Engineer: The target is a DUF1244 domain-containing protein from the Erythrobacter/Porphyrobacter group, possibly a single domain: MNSNADPLGNLDDAQAAAAFRRLVRHLRHRHDAQNIELMGVAGFCRNCLADWIRDAGYPGDKETAREVIHGMPSAEWKATRQSPATEEQLARMAASVTKNAQE

The starting binder is an antibody Fv: VH: QVQLKQSGAELMKPGASVKISCKATGYRLMYYPLEWVKQRPGHGLEWIGEIMDLFDETNYNEKFKGKATLTADTSSNTAYMQLSSLTSEDSAVYYCARLFFYTAGTRASTSAPFWGQGTSVTVSS VL: DIQLTQSPASLSASVGETVTITCRASGNLGNYVAWYQQKQGKSPQLLVYNANNLADGVPSRFSGSGSGTQYSLKINSLQPEDFGNYYCQHSYNRVLTFGGGTKLELK

Modelled complex:
């Protein structure tokens, strides 16, 4: 049986890695898009990407992985880029996250 | 099926520290706030604080700042509460719970809360 | 922080009676009030959420009501299995508060 049915498999590892690094740098630039907002729209955020690189075998701990994604220590990102979540944003995230389990 | 399984009972000396674990199964811990609750014998329920690991946030009841420290390890899907400088007043059953209430003062959507079985901590007098 | 005053602290009632437990919030911060039942040696069990919504599997003899600063749990036609402790809980602005509890004893 051929495992190539999904076209995403047509990217080689170098192409996928370059695209991923571009995505991460773009998300750093677009820090106006809060993690809580990304959760509400798409069910993932920057901290999810940190978890995903650890799932893929990155050997660093949680704080080191978050630093890889943010480009700075996680405490600095929280202090300089993150705004407190609003009531509406939290409700959107709660609804969005239930859709992740429906895969 | 969501479950929260807590570590076993602890007998501690005054002045020591203890770390209680709460392992989640059936869901990813990082996506939900997790609450910690204290219950002393003959007393009611007392909220200690919450951890929102996805946003690198902890929020403590002022009474427990300096006493309790909440952490989580997403790779093991386990939350922890450390209690420091134990006294007899810390003798209690401690619960972790996913209450699914939005603690920023929002109107919570319908939720099905899940409670751990409780961890008894006894501090010798 | 919101304070939550629950009354009565204890009460005794007979099977078949109707009882009401009240919970007063120190301010009107929304109707995110829950009611829990706790049997001795067990974890709390949700009865009512958002002031008046009955949780799945809870008998219809339980009902919640209230708004603003006053909330109530009513138990119609008490059954022997209803004895135990009852707690209200309010949440606002990332802070949870529990009432002091009500011990319900059946005669």
């Amino acid at each position: 049986m051929n495992s190539n049915a999904d076209p995403l498999g047509n990217l080689d590892d170098a192409q996928a890695a370059a695209a991923f690094r571009r995505l991460v740098r773009h998300l750093r630039h677009r820090h106006d898009a809060q993690n809580i907002e990304l959760m509400g729209v798409a069910g993932f955020c920057r901290n999810c990407l940190a978890d995903w690189i650890r799932d893929a075998g990155y050997p660093g701990d949680k704080e080191t992985a978050r630093e890889v994604i943010h480009g700075m220590p996680s405490a600095e990102w929280k202090a300089t880029r993150q705004s407190p979540a609003t009531e509406e944003q939290l409700a959107r995230m709660a609804a969005s996250v239930t859709k992740n389990a429906q895969e | 099926q969501v479950q929260l399984k807590q570590s076993g009972a602890e007998l501690m000396k005054p002045g020591a520290s203890v770390k209680i674990s709460c392992k989640a199964t059936g869901y990813r811990l990082m996506y939900y706030p997790l609450e910690w609750v204290k219950q002393r014998p003959g007393h009611g329920l007392e909220w200690i604080g919450e951890i929102m690991d996805l946003f690198d946030e902890t929020n403590y009841n002022e009474k427990f700042k300096g006493k309790a420290t909440l952490t989580a390890d997403t790779s093991s899907n386990t939350a922890y509460m450390q209690l420091s400088s134990l006294t007899s007043e810390d003798s209690a059953v401690y619960y972790c719970a996913r209450l699914f209430f939005y603690t920023a003062g929002t109107r919570a959507s319908t939720s099905a809360p899940f409670w751990g079985q409780g961890t008894s901590v006894t501090v010798s007098s | 922080d919101i304070q939550l005053t629950q009354s009565p602290a204890s009460l005794s009632a007979s099977v078949g009676e109707t009882v009401t437990i009240t919970c007063r919030a120190s301010g009107n911060l929304g109707n995110y009030v829950a009611w829990y039942q706790q049997k001795q040696g067990k974890s709390p069990q949700l009865l009512v959420y958002n002031a008046n919504n009955l949780a799945d599997g809870v008998p219809s003899r339980f009902s919640g009501s209230g708004s603003g600063t006053q909330y109530s749990l009513k138990i119609n036609s008490l059954q022997p299995e209803d004895f135990g402790n009852y707690y209200c809980q309010h949440s606002y602005n990332r802070v949870l508060t529990f009432g002091g509890g009500t011990k319900l004893e059946l005669k």

Where do they meet?

Analyst: Every structure and binding outcome here is a computed prediction, not a measurement. Numbering runs sequentially along each chain, and heavy and light always mean the binder. Heavy CDR-H2 lies against target Ile36, Met39 and Met93 and pairs with target Lys62 and Arg66. CDR-H1 reaches target Asp51 and Val97, while CDR-H3 follows the target helix from Glu87 to Ala94.

Engineer: The first trial changes heavy phenylalanine 55 to serine and heavy tyrosine 102 to isoleucine. What happens?

Analyst: The pair is predicted to impair binding. Heavy Phe55 rests against target Asn35, Ile36, Met39 and Met93, and heavy Tyr102 against target Leu90, Ala91 and Ala94. The variant cannot be placed reliably. Lost aromatic packing is a plausible cause, but neither change is isolated.

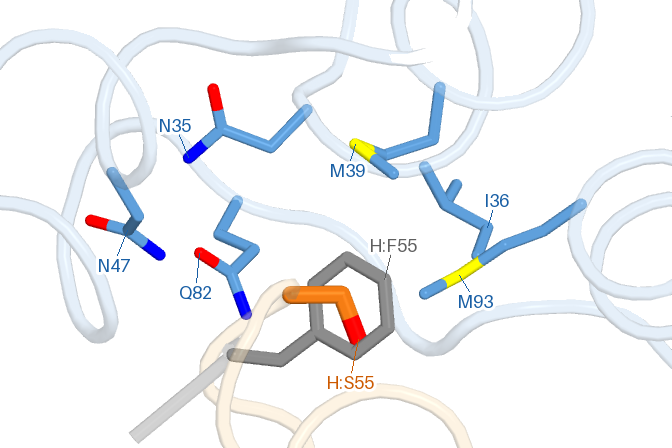
Heavy phenylalanine 55 to serine, with the old side chain gray, the new one orange, and target residues including Ile36, Met39 and Met93 blue. These views use one predicted model apiece and draw its polar contacts as dashes; the text goes by what most predictions agree on, which may be fewer bonds.

Engineer: What about heavy aspartate 53 to arginine?

Analyst: That is computed to be unfavorable. The aspartate forms salt bridges with target Lys62 and Arg66. Arginine leaves the pose uncertain, probably because it brings positive charge to an already positive patch.

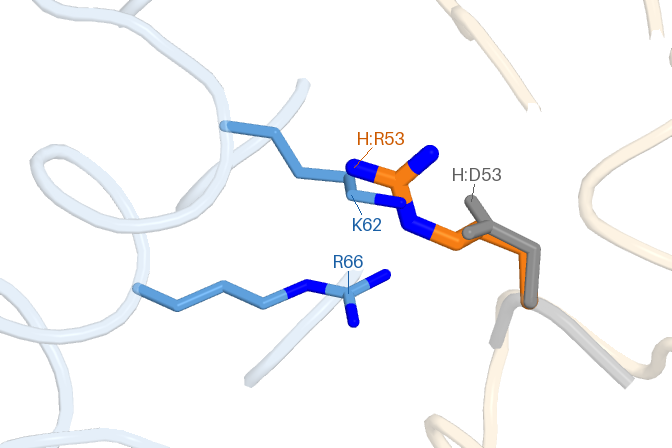
Heavy aspartate 53 to arginine, overlaid on the earlier pose beside target Lys62 and Arg66.

Engineer: And heavy methionine 30 to lysine?

Analyst: This is predicted to improve binding and becomes the running best. Methionine simply lies against target Asp51, whereas lysine forms a salt bridge with it. Light Arg94 also gains contact with target Leu90. The charge pairing may help, as may the removal of methionine itself.

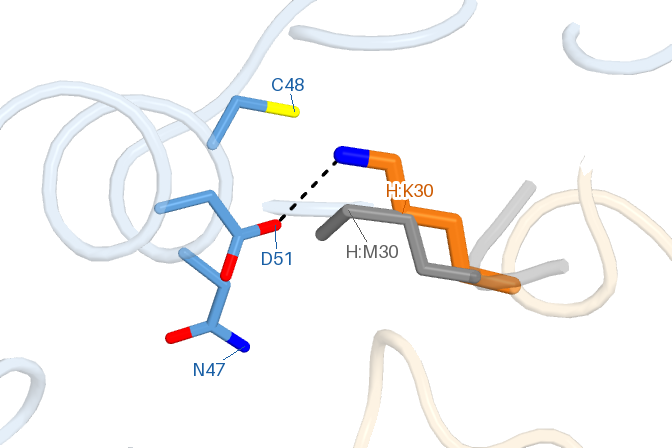
Heavy methionine 30 to lysine, near target Asn47, Cys48 and Asp51.

Engineer: How do heavy alanine 104 to glutamate and heavy alanine 108 to valine fare together?

Analyst: The variant is more likely to bind, by the model, and both changes carry forward. Neither alanine has a lasting target contact, nor does the glutamate, but valine settles against target Glu88 and Ala91. Heavy Phe101 gains packing with target Leu90 and Ala91, and light Ser91 hydrogen-bonds to target Glu87. Fuller coverage of this helix may explain the gain, which belongs to the pair.

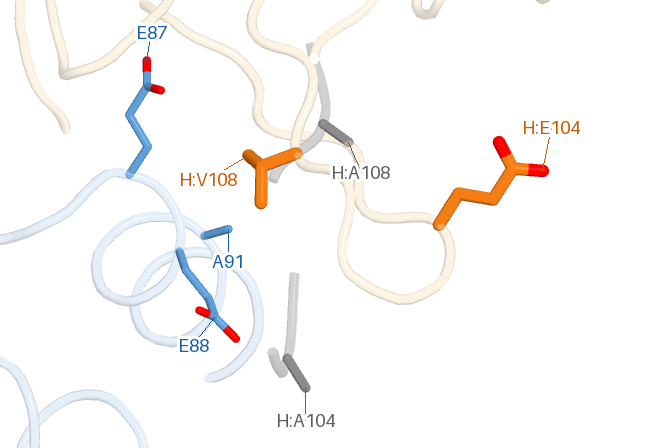
Heavy alanine 108 to valine and alanine 104 to glutamate, with the old binder overlaid on the new pose by target Glu87, Glu88 and Ala91.

Engineer: What comes of heavy glutamate 57 to tyrosine with light arginine 94 to tryptophan?

Analyst: They are computed to be strongly unfavorable. Both original residues hydrogen-bond to the backbone of target Ala85, and light Arg94 also contacts target Glu87 and Leu90. No dependable pose emerges afterward. Two bulky rings may fit this polar arrangement poorly.

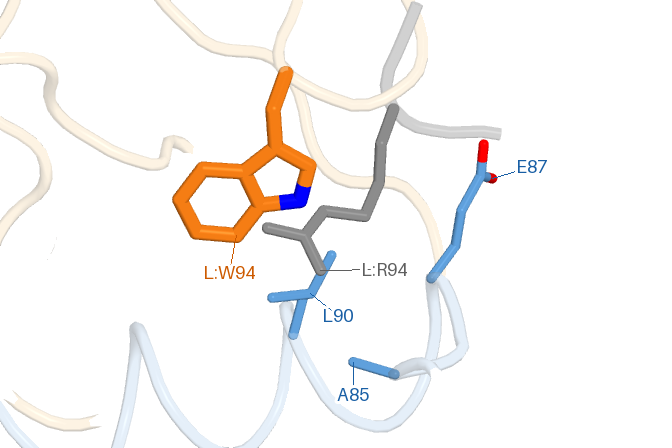
Light arginine 94 to tryptophan, with target Ala85, Glu87 and Leu90.

Engineer: What does heavy leucine 54 to isoleucine do?

Analyst: It is predicted to impair binding severely. Isoleucine keeps the contact with target Cys45 and the backbone hydrogen bond to Asn47, but loses leucine's packing against target Met39 and Met93. The two are the same size, so where the side chain branches seems to matter.

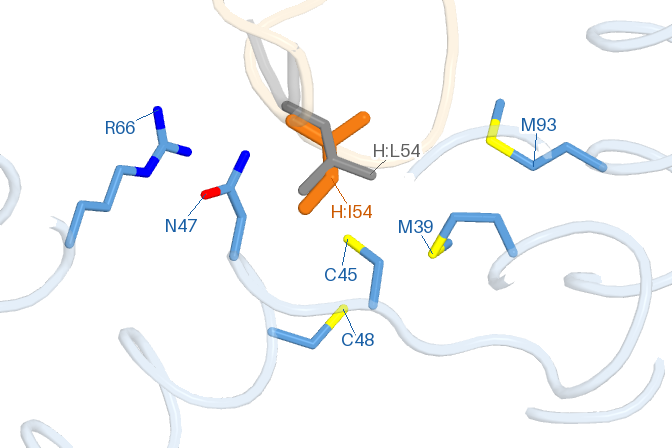
Heavy leucine 54 to isoleucine, among target Met39, Cys45, Asn47 and Met93.

Engineer: And heavy tyrosine 32 to leucine, with light tyrosine 92 to valine?

Analyst: By the model, that design is far less likely to bind. Heavy Tyr32 grazes target Ala94, Val97 and Thr98, while leucine sits against Ala94. Light position 92 only brushes target Glu87 either way. Elsewhere, heavy Phe55 loses target Met39 and Gln82, and heavy Glu57 loses target Ala85. These indirect losses may outweigh a new salt bridge from heavy Asp56 to target Lys62.

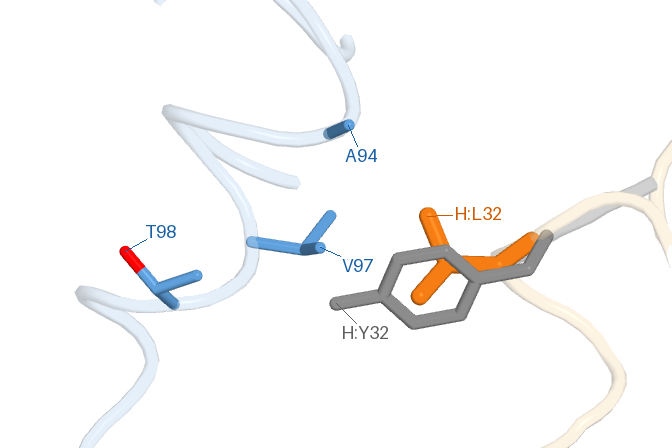
Heavy tyrosine 32 to leucine, beside target Ala94, Val97 and Thr98.

Engineer: How about heavy leucine 99 to glycine?

Analyst: It is computed to be favorable and joins the running best. Neither residue consistently touches the target, so the effect is presumably indirect, perhaps through loop shape. Heavy Tyr31 gains packing with target Asn100, heavy Leu54 with target Asn47, and heavy Asp53 recovers its salt bridge to target Arg66. Some contacts with target Ala85, Glu88 and Ala91 disappear.

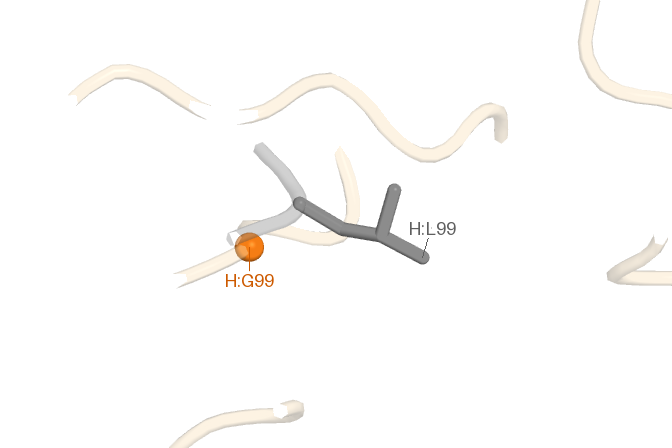
Heavy leucine 99 to glycine, with no target residue close enough to draw.

Engineer: What follows from heavy tyrosine 31 to threonine?

Analyst: Binding is predicted to be greatly impaired. The tyrosine spans target Met39, Val97 and Asn100, hydrogen-bonding to the last. With threonine the binder has no convincing placement, and the side chain is probably too short to cover that surface.

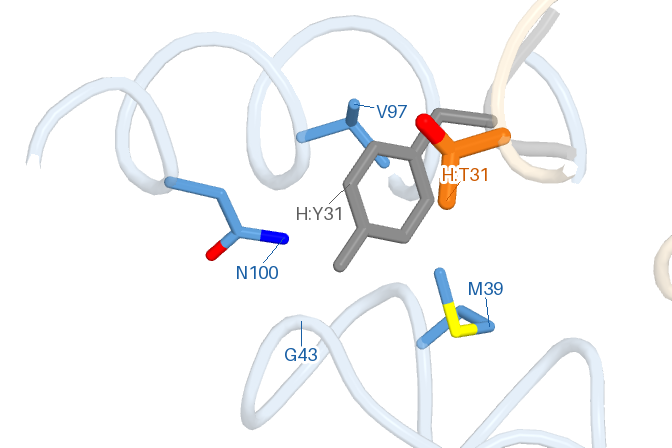
Heavy tyrosine 31 to threonine, with target Met39, Gly43, Val97 and Asn100.

Engineer: This trial combines heavy leucine 54 to glutamate and heavy arginine 107 to lysine. The result?

Analyst: The combination is computed to be unfavorable. Glutamate keeps target Cys45 and Asn47 and hydrogen-bonds to the Cys48 backbone, but loses Met39 and puts negative charge near target Asp51. Lysine merely skims target Glu87, where arginine packs and forms a salt bridge. Heavy Met52 also loses target Met93. Either change could be responsible.

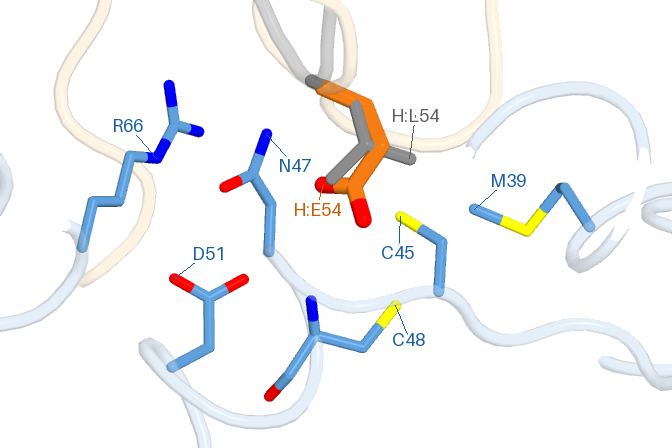
Heavy leucine 54 to glutamate, near target Met39, Cys45, Asn47, Cys48 and Asp51.

Engineer: And heavy phenylalanine 100 to leucine?

Analyst: The model makes this variant less likely to bind. The ring lies against target Ala94 and Thr98, whereas leucine holds no persistent contact. It apparently lacks the reach to meet that helix.

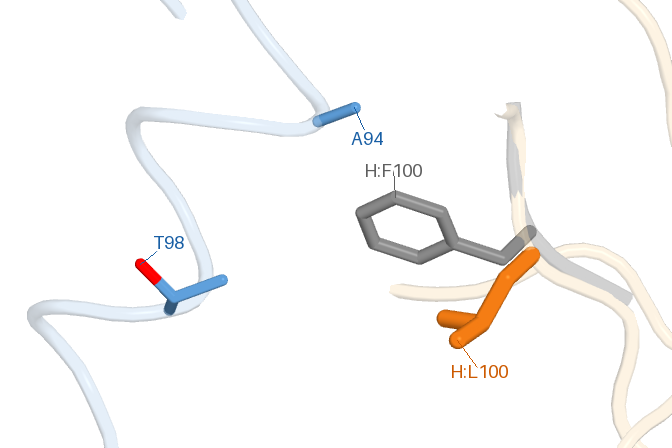
Heavy phenylalanine 100 to leucine, beside target Ala94 and Thr98.

Engineer: What about heavy leucine 54 to tyrosine?

Analyst: That is computed to be highly unfavorable. Leucine nestles among target Met39, Cys45, Asn47 and Cys48, while the tyrosine variant finds no reliable pose. A long, rigid ring probably does not fit there.

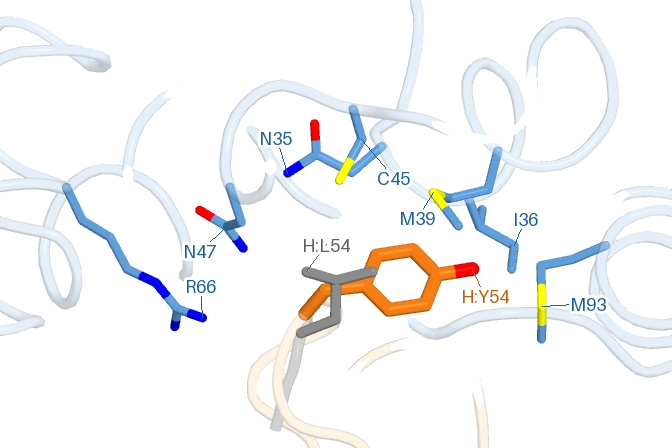
Heavy leucine 54 to tyrosine, among target Ile36, Met39, Cys45 and Asn47.

Engineer: How does heavy phenylalanine 55 to proline fare?

Analyst: It is predicted to impair binding sharply. Proline retains target Ile36 and the backbone hydrogen bond to Gln82, but gives up Asn35, Met39 and Met93. Next door, heavy Leu54 loses its packing with target Cys45 and its hydrogen bond to Asn47. Heavy Asp56 trades a backbone hydrogen bond to target Lys78 for packing and a salt bridge. Besides removing the aromatic surface, proline probably distorts the loop.

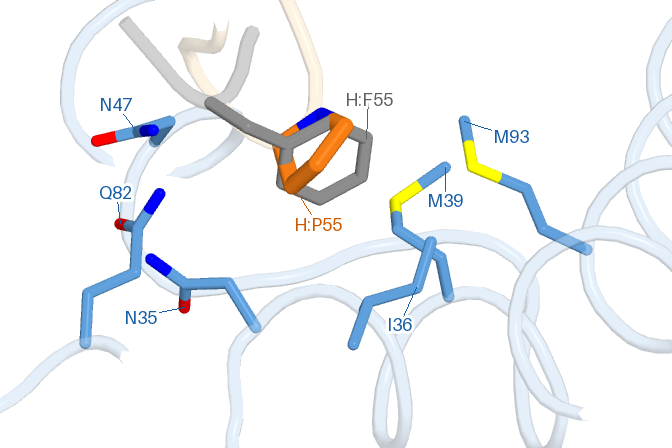
Heavy phenylalanine 55 to proline, with target Asn35, Ile36, Met39, Gln82 and Met93.

Engineer: And heavy threonine 106 to asparagine?

Analyst: Predicted binding is essentially unchanged, and the running best keeps threonine. Both small polar residues only graze target Glu87, so there seems little to gain or lose.

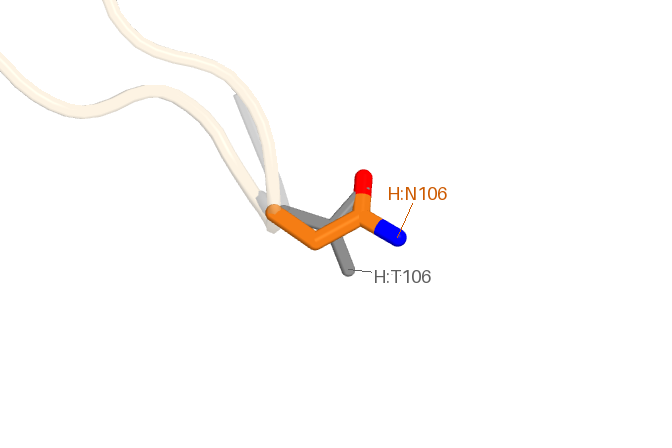
Heavy threonine 106 to asparagine, with no target residue near enough to show.

Engineer: What happens with heavy tyrosine 31 to aspartate plus heavy valine 108 to alanine?

Analyst: The design is much less likely to bind, by the model. Aspartate loses target Asn100 and only brushes Met39, Met93 and Val97. Alanine keeps target Ala91 but loses Leu90 and the backbone hydrogen bond to Glu87. Heavy Met52, Leu54 and Phe100 also shed contacts. Shrinking both side chains appears to loosen the interface broadly, though their shares are unknown.

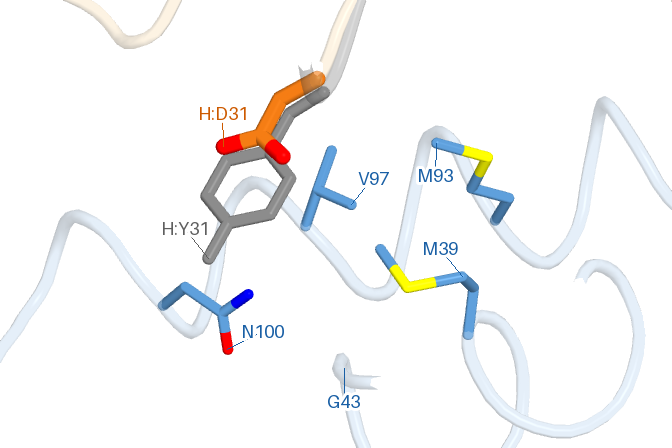
Heavy tyrosine 31 to aspartate, near target Met39, Met93, Val97 and Asn100.

Engineer: How about heavy leucine 54 to lysine?

Analyst: The change is computed to be very unfavorable. Leucine's fit against target Met39, Cys45, Asn47 and Cys48 gives way to an uncertain pose. Burying a charge may be costly, but the isoleucine and tyrosine results suggest that this spot also selects for shape.

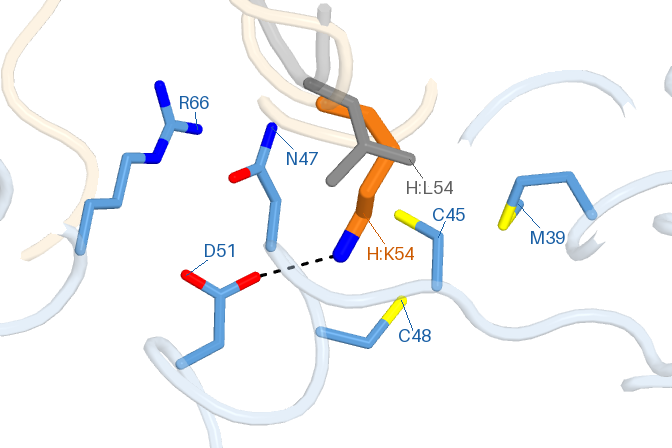
Heavy leucine 54 to lysine, among target Met39, Cys45, Cys48, Asp51 and Arg66.

Engineer: And heavy aspartate 53 to glutamine with heavy phenylalanine 101 to valine?

Analyst: Together they are predicted to impair binding greatly. The aspartate pairs with target Lys62 and Arg66, and the phenylalanine covers target Leu90 and Met93. The variant cannot be positioned with confidence. Lost charge, reduced hydrophobic surface or both may be the cause.

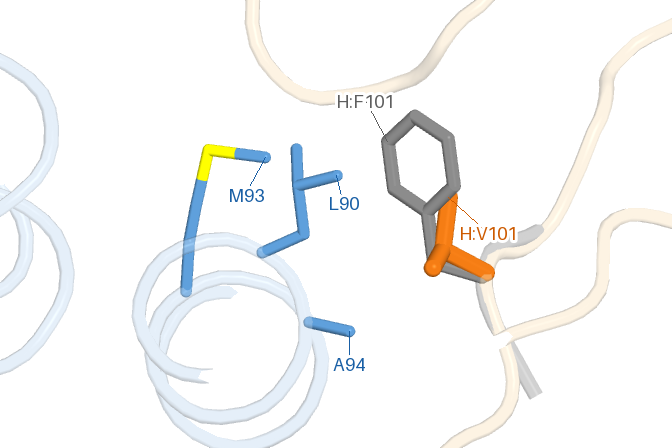
Heavy phenylalanine 101 to valine, overlaid on the earlier pose by target Leu90, Met93 and Ala94.

Engineer: What does heavy lysine 30 to glycine do?

Analyst: It is predicted to improve binding and is kept. Glycine gives up the salt bridge to target Asp51 and makes no stable contact. However, heavy Arg28 gains a salt bridge to target Asp55, heavy Tyr31 exchanges packing with target Asn100 for Cys48, and heavy Asp56 settles against target Lys78. Glycine may let its neighbors seat themselves better, outweighing the lost charge pair.

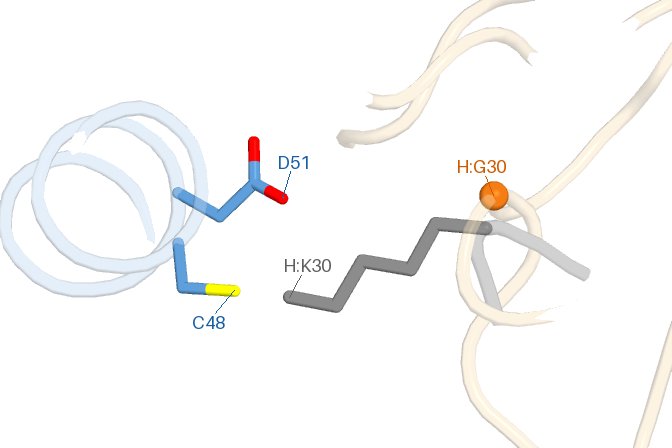
Heavy lysine 30 to glycine, beside target Cys48 and Asp51.

Engineer: Which design is best overall?

Analyst: The one carrying heavy Gly30, Gly99, Glu104 and Val108, with the light chain unchanged. By the model, it is far more likely to bind than the start, and its interface is confidently predicted. Its sequence is: VH: QVQLKQSGAELMKPGASVKISCKATGYRLGYYPLEWVKQRPGHGLEWIGEIMDLFDETNYNEKFKGKATLTADTSSNTAYMQLSSLTSEDSAVYYCARGFFYTEGTRVSTSAPFWGQGTSVTVSS VL: DIQLTQSPASLSASVGETVTITCRASGNLGNYVAWYQQKQGKSPQLLVYNANNLADGVPSRFSGSGSGTQYSLKINSLQPEDFGNYYCQHSYNRVLTFGGGTKLELK

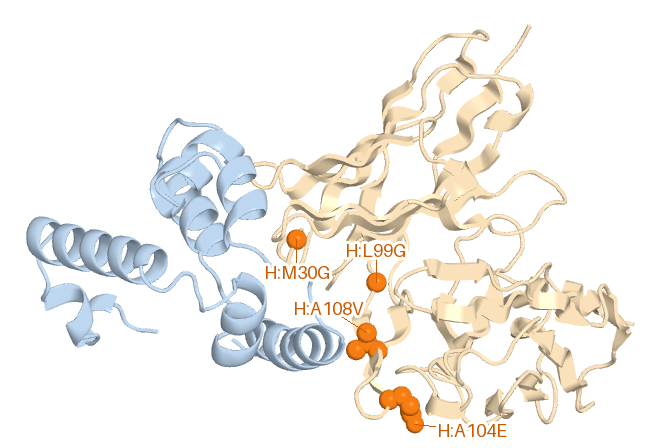
The whole final complex, with the target pale blue, the binder pale orange and side chains that differ from the start as orange spheres.

Engineer: So what does this target want from a binder?

Analyst: The predictions favor a closely fitted hydrophobic center around target Met39, with leucine at heavy 54 and aromatic rings at heavy 31 and 55. Along the target helix from Leu90 to Thr98, they favor heavy Phe100, probably supported by heavy Phe101 and Val108, although those two change only in paired trials.

Complementary charges surround that center in the modelled complex: heavy Asp53 meets target Lys62 and Arg66, heavy Arg28 meets target Asp51 and Asp55, and heavy Arg107 meets target Glu87. Glycine is favored at heavy 30 and 99, apparently for what it allows other residues to do. The predictions argue against shrinking the central aromatic residues, placing proline at heavy 55, reversing the charge at heavy 53, or altering the branching, bulk or charge of heavy Leu54.